Designing a minibinder against a lamin tail domain-containing protein

The target is a lamin tail domain-containing protein from Bacteroidota.

Target sequence, possibly a single domain: MSLTLHSVTNASTPAAEGVWLRASTAVNAKGYAVIDRTFNGDGTPSNEFRHIYLFPDVVIGKDEWIRLVTGTGTYQKAKPDKNGQVVHLFYWGSGTCVWNDKGGDTAALIQYTTVNTKPVPTEPK

Starting binder: GLSPLERYNPFYMEDEGKVFLFLFDQETLEAYVYKFDTEEEMKEFLRKEYGFTDEDLKRLKKQ

This is the structural model for those sequences.
């Protein structure tokens, strides 16, 4: 398993909210996504996917970290001082928090392949 | 301003016999992970490089 969801930072602002991922071996982040997995009141999975973040084409080296920030910003690779680890900083670009701290949310890391796409036609009139 | 705890929202954990410190700077929107051999080494780093007080270190979250 090359990329894993390590921890979730729940916070009251999108800038402070986010998730940490770790690469155990070198991997391209493209083809991975973080989603919020919602559940109904009875504990069954909901078919509603409210939020998804699709990682771009960026190689993540072995033992490097990802911080996915809910808020806005521009991708950067942090170059730390002594003792520092490499961190790839991605931004969801949301104006509101994604993670619900009232229960019912689970952060999930998924891997995907796009089979095909079709443009959505413009609505008539 | 913000206290160091409010600015960096820090937490740490033990993994693979090491200590990992996670910081997210809410003013610059930069993220840092630091690796140490011991908790005391990490705390001294926070004192020296980030200006944490003993009160700040007592409130530091461990996950």
């Amino acid at each position: 398993m090359s990329l894993t969801l390590h921890s979730v930072t729940n916070a009251s602002t999108p800038a402070a909210e986010g998730v940490w991922l770790r690469a155990s071996t070198a991997v391209n982040a493209k083809g991975y996504a973080v989603i919020d997995r919602t559940f109904n009141g009875d504990g069954t999975p909901s078919n509603e996917f409210r939020h998804i973040y699709l990682f771009p084409d960026v190689v993540i080296g072995k033992d490097e970290w990802i911080r996915l920030v809910t808020g806005t910003g521009t991708y950067q690779k942090a170059k730390p001082d002594k003792n520092g680890q490499v961190v790839h900083l991605f931004y969801w670009g949301s104006g509101t928090c994604v993670w619900n701290d009232k229960g019912g949310d689970t952060a999930a890391l998924i891997q995907y392949t796009t089979v095909n796409t079709k443009p959505v036609p413009t609505e008539p009139k | 301003g913000l206290s160091p705890l409010e600015r960096y929202n820090p937490f740490y954990m033990e993994d693979e016999g090491k200590v990992f410190l996670f910081l997210f700077d809410q003013e610059t929107l930069e993220a840092y992970v630091y690796k140490f051999d011991t908790e005391e080494e990490m705390k001294e780093f926070l004192r020296k490089e980030y200006g944490f007080t003993d009160e700040d270190l007592k409130r530091l979250k461990k996950q």

Every structure and binding outcome here comes from computational prediction, not measurement.

Q: Any binding benefit from V to L at position 33?

A: None, it's a predicted liability. Leucine lengthens a hydrophobic side chain in the binder's third strand, but neither version docks convincingly, so contacts can't explain the result. The starting binder remains the working design.

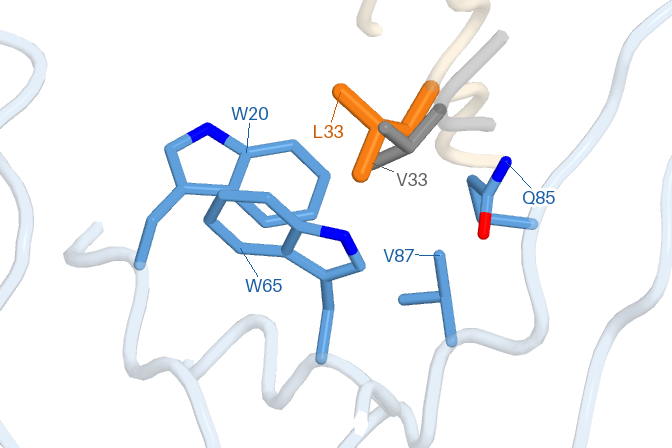
V to L at position 33, with the old side chain gray, the new one orange, and target W20, W65, Q85 and V87 blue. In every panel, a dashed line is a polar contact in that particular model; the discussion ignores those that don't recur across predictions.

Q: Is the mutant with F to N at position 24 worth synthesizing for tighter binding?

A: Yes, likely worth it: predicted binding improves. A small amide replaces a ring in the second strand, and the binder now finds a credible pose, hydrogen bonding to target R67. Asparagine's oxygen plausibly suits arginine, a hydrogen bond donor. The working design takes N24.

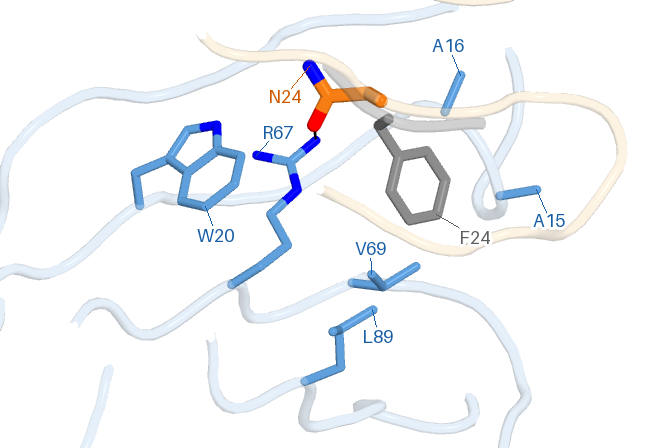
F to N at position 24, with target W20, R67 and V69.

Q: How does binding shift, if at all, with A to F at position 31 and F to H at position 45?

A: It shifts upward in the prediction. In the third strand, F31 keeps alanine's contacts with target W20 and R67 and also reaches hydrophobic V69 and L89. Position 45, in the second helix, loses a faint touch on target K82. Among other shifts, binder D15 gains a salt bridge to target R22. Neither substitution can take sole credit, and both carry forward.

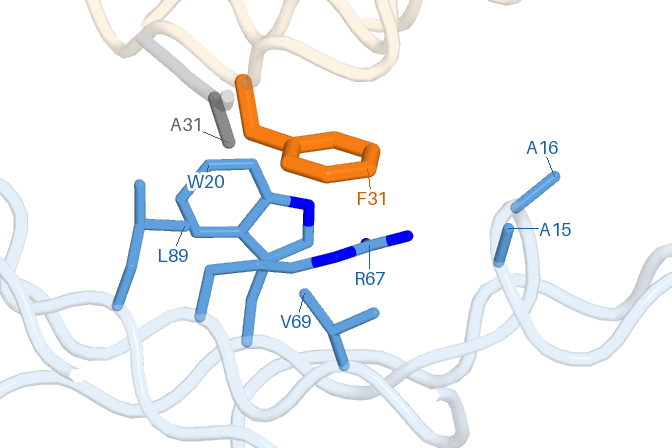
A to F at position 31, with target W20, R67, V69 and L89.

Q: What are F to M at position 31 and Y to K at position 34 likely to do?

A: Likely diminish predicted binding, and sharply. M31 reaches the same target residues as the ring. Along the strand, K34 forms a salt bridge to target D81 and keeps N83, but leaves G84. Binder N24 also loses a hydrogen bond to target W20. Flexible chains may fit less snugly than the rings, but the blame can't be divided. Both are dropped.

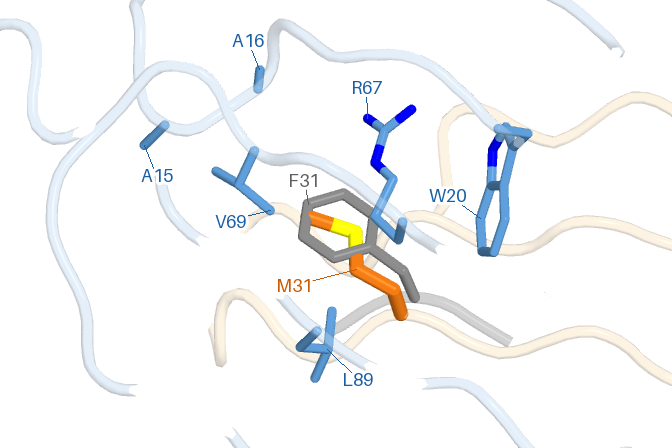
F to M at position 31, with target W20, R67, V69 and L89.

Q: How would Q to Y at position 26 change engagement with the target?

A: It leaves modelled engagement about the same. This loop position goes from grazing target A16 to resting against it, while binder L29 loses that contact. Binder F22 and F36 pick up target H6 and N83, respectively, with no net benefit. Q26 stays.

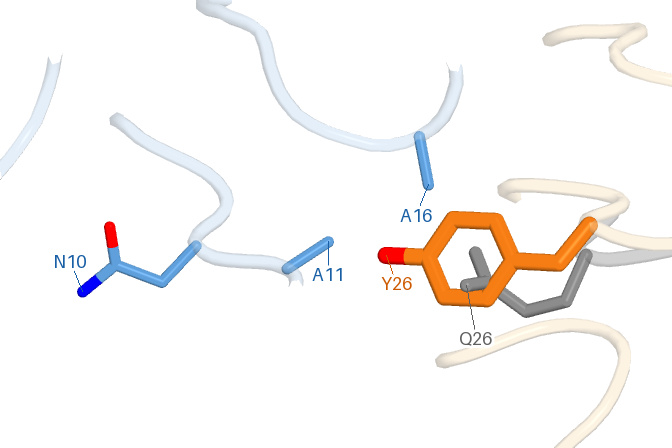
Q to Y at position 26, with target N10, A11 and A16.

Q: Is the binder improved by Q to I at position 26 and Y to H at position 32?

A: It appears so, in the prediction. I26 sets a hydrophobic side chain against target A16, while third-strand H32 gives up tyrosine's contact with target P80 and only brushes W20. The surrounding shifts match those of the neutral Y26 mutant, so the contacts don't reveal the source of the gain. Both join the working design.

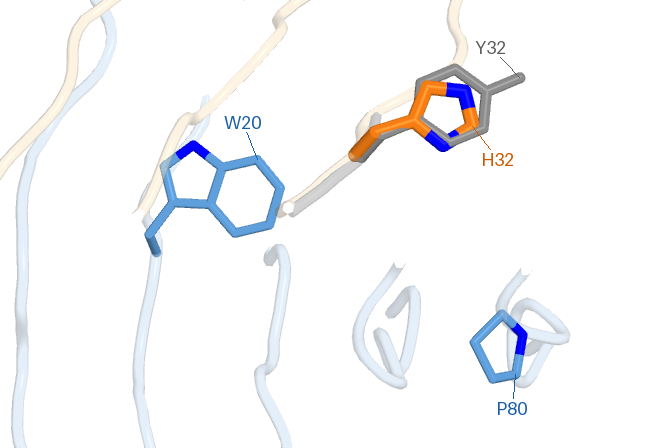
Y to H at position 32, with target W20 and P80.

Q: Any benefit from F to Y at both positions 20 and 22?

A: None, the pair is a large predicted liability. In the working design's second strand, F20 lies against target R22 and W65, and F22 against target H6, W20 and W65. With hydroxyls added, the binder can't be placed reliably, perhaps because polar tips are hard to accommodate on this largely aromatic patch. Both phenylalanines stay.

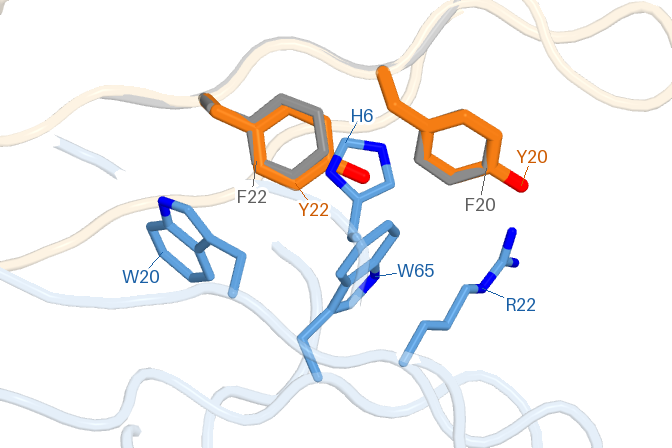
F to Y at positions 20 and 22, laid onto the earlier pose, with target H6, W20, R22 and W65.

Q: Is L to Q at position 29 worth making for tighter binding?

A: No, it's predicted to bind worse. L29, in the third strand, sits against target A15, whereas glutamine only skims A15 and Y91. The binder also loses the D15 salt bridge to target R22 and the N24 hydrogen bond to target R67. In this setting, the amide seems to find no partner to repay the lost packing. L29 stays.

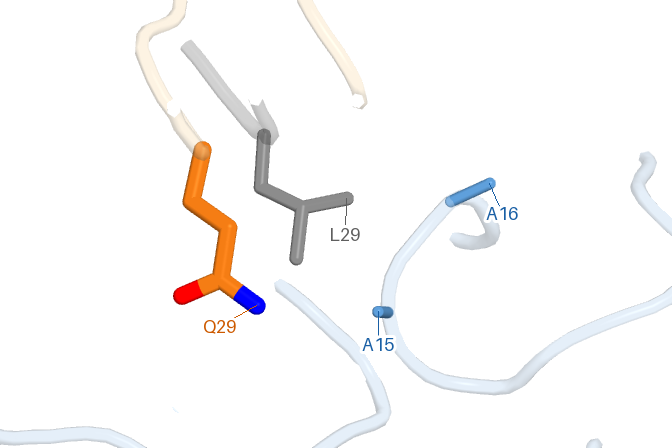
L to Q at position 29, with target A15 and A16.

Q: Does binding shift with M to D at position 13?

A: It shifts upward, as computed. This first-strand position trades simple packing against target H6 for a hydrogen bond to it. A carboxylate can accept a hydrogen bond from histidine's ring, probably making it a more specific partner than methionine. The working design takes D13.

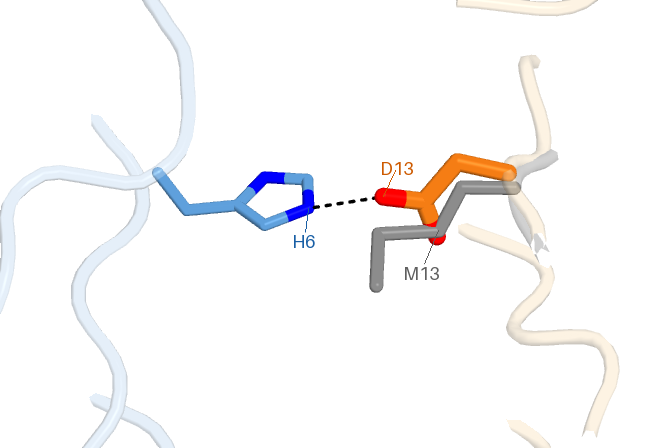
M to D at position 13, with target H6.

Q: With D13 in place, what's L to Q at position 29 likely to do?

A: Likely diminish binding, the prediction says. Again, firm contact with target A15 fades to a graze, this time with no losses elsewhere. That suggests the lost packing is itself costly while glutamine has nothing to bond with. The mutant is set aside.

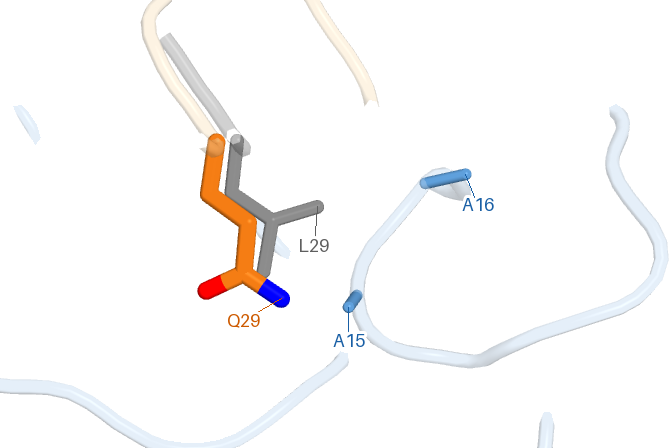
L to Q at position 29, with target A15 and A16.

Q: How would N to F at both positions 9 and 24 change engagement?

A: It greatly weakens predicted engagement, and the pose changes. Loop residue N9 hardly meets target T9 and N10, while F9 contacts target W20, R67 and V69, with a backbone hydrogen bond to W20. F24 lies against target W20, A78, V87 and L89, but forfeits asparagine's hydrogen bonds to W20 and R67. Those may help orient the binder, though position 9 could share the blame. Neither is kept.

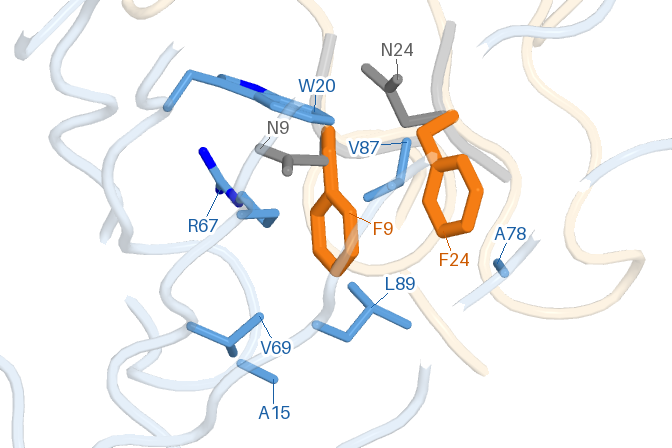
N to F at positions 9 and 24, the old binder laid onto the new pose, with target W20, R67, V69 and L89.

Q: Is the binder improved by F to R at position 20?

A: It appears not; predicted binding worsens. Arginine still lies against target W65, but brings a positive charge close to target R22, which also loses its salt bridge to binder D15. Repulsion is a likely cause, and the neutral ring stays.

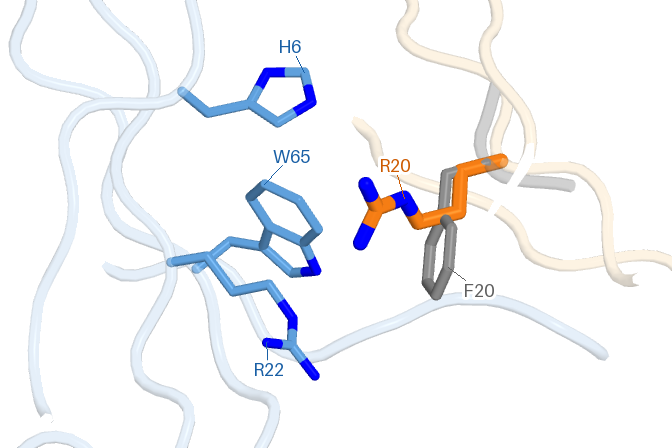
F to R at position 20, with target H6, R22 and W65.

Q: Any benefit from F to Y at position 22 with Y to E at position 34?

A: None, it's a predicted liability. Y22 keeps the aromatic contacts and adds a hydrogen bond to target H6. E34 holds on to target N83 but loses tyrosine's hydrogen bond to D81 and its packing against D81 and G84. An acid may be unwelcome near that aspartate, although this mutant doesn't isolate the effect. Both are dropped.

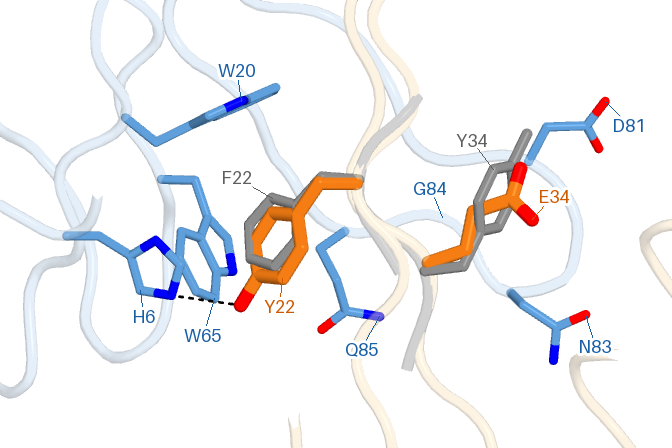
F to Y at position 22 and Y to E at position 34, with target H6, W20, W65, D81 and N83.

Q: Is V to L at position 33 with K to M at position 35 worth synthesizing?

A: No, it's expected to bind far worse. These third-strand positions keep their backbone hydrogen bonds, 33 to target Q85 and 35 to target N83, and all their packing partners, so the contacts don't explain the drop. Leucine also fared worse alone, hinting that the strand prefers beta-branched valine. V33 and K35 stay.

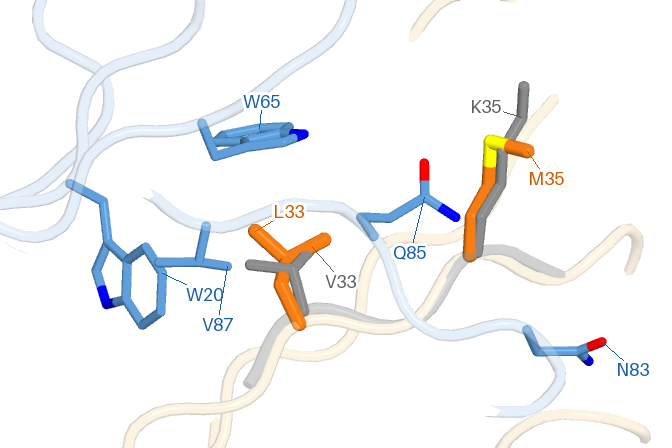
V to L at position 33 and K to M at position 35, with target W20, W65, N83 and Q85.

Q: How does binding shift, if at all, with D to E at position 15?

A: Predicted binding doesn't shift appreciably. Either acid reaches from the first strand to form a salt bridge with target R22, so the extra carbon seems to matter little. D15 stays.

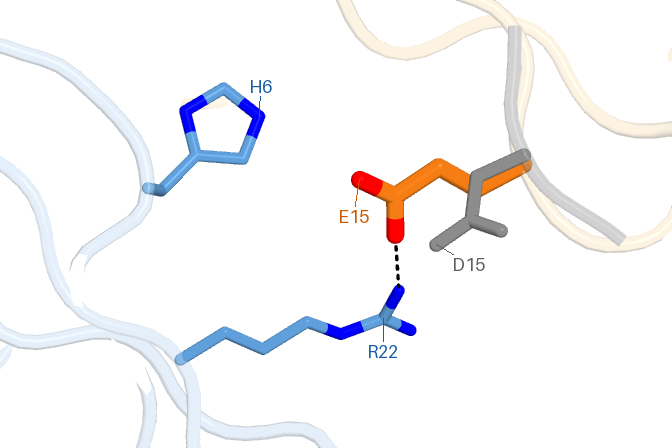
D to E at position 15, with target H6 and R22.

Q: What are L to Q at position 29 and F to A at position 31 likely to do together?

A: Likely enhance predicted binding. Q29 leaves target A15 and now finds partners, with a hydrogen bond to the backbone of target T72 and a backbone hydrogen bond with target Q76. A31 keeps target R67 and L89 but releases W20 and V69. Binder H32 and V33 gain target P80 and V87, respectively, while losses include the D15 salt bridge and N24's bond to target W20.

Since glutamine fares worse alongside F31, removing the ring may let the strand settle where the amide is useful. Both enter the working design.

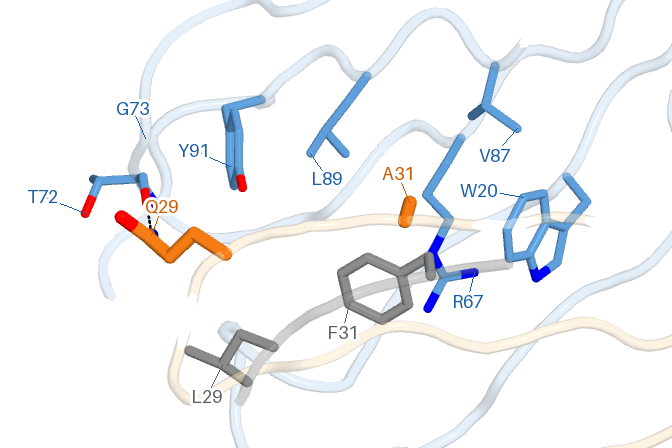
L to Q at position 29 and F to A at position 31, with target R67, T72 and L89.

Q: How would N to F at position 24 and H to F at position 45 change engagement?

A: It greatly weakens modelled engagement. F24 rests against target R67, V69 and L89, but can't replace the hydrogen bond to R67. Binder Q29 abandons target T72 and Q76 for Y91, and position 45 loses its slight touch on target K82. The earlier single substitution at position 24 points to losing asparagine as the likelier cause. Neither is kept.

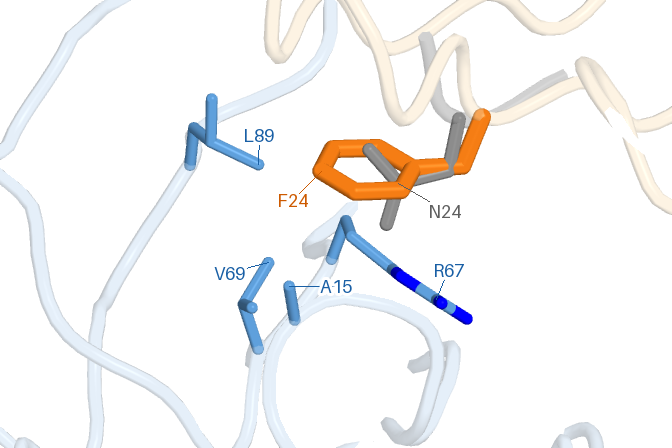
N to F at position 24, with target R67, V69 and L89.

The best design overall is the working design carrying D13, N24, I26, Q29, H32 and H45, with position 31 back to alanine. It is predicted to bind far better than the start, with a confidently modelled interface.

Final binder: GLSPLERYNPFYDEDEGKVFLFLNDIETQEAHVYKFDTEEEMKEHLRKEYGFTDEDLKRLKKQ

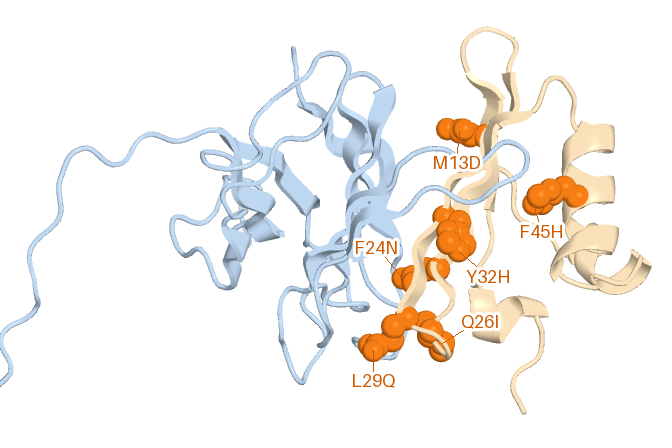
The final complex, with the target pale blue, the binder pale orange and side chains that differ from the start as orange spheres.

The predictions favor a binder whose third strand pairs backbone to backbone with target Q85 and N83, through V33 and K35. Around target W20 and W65 they favor nonpolar side chains: phenylalanines at 11, 20 and 22, and valine at 33. Binder H32, Y34 and F36 lay rings against the target loop from P80 to G84, binder E49 pairs with target K82, and binder I26 covers target A16.

They also favor well-placed polar groups: aspartate at 13 for target H6, asparagine at 24 for target R67, and glutamine at 29 for the backbone of target T72, the last only when paired with alanine at 31. The salt bridge from position 15 appears dispensable.

They argue against phenylalanine at 24, leucine at 33 and a positive charge at 20, beside target R22. Tyrosines at 20 and 22 and charged residues at 34 also look risky, though that evidence comes only from combined substitutions.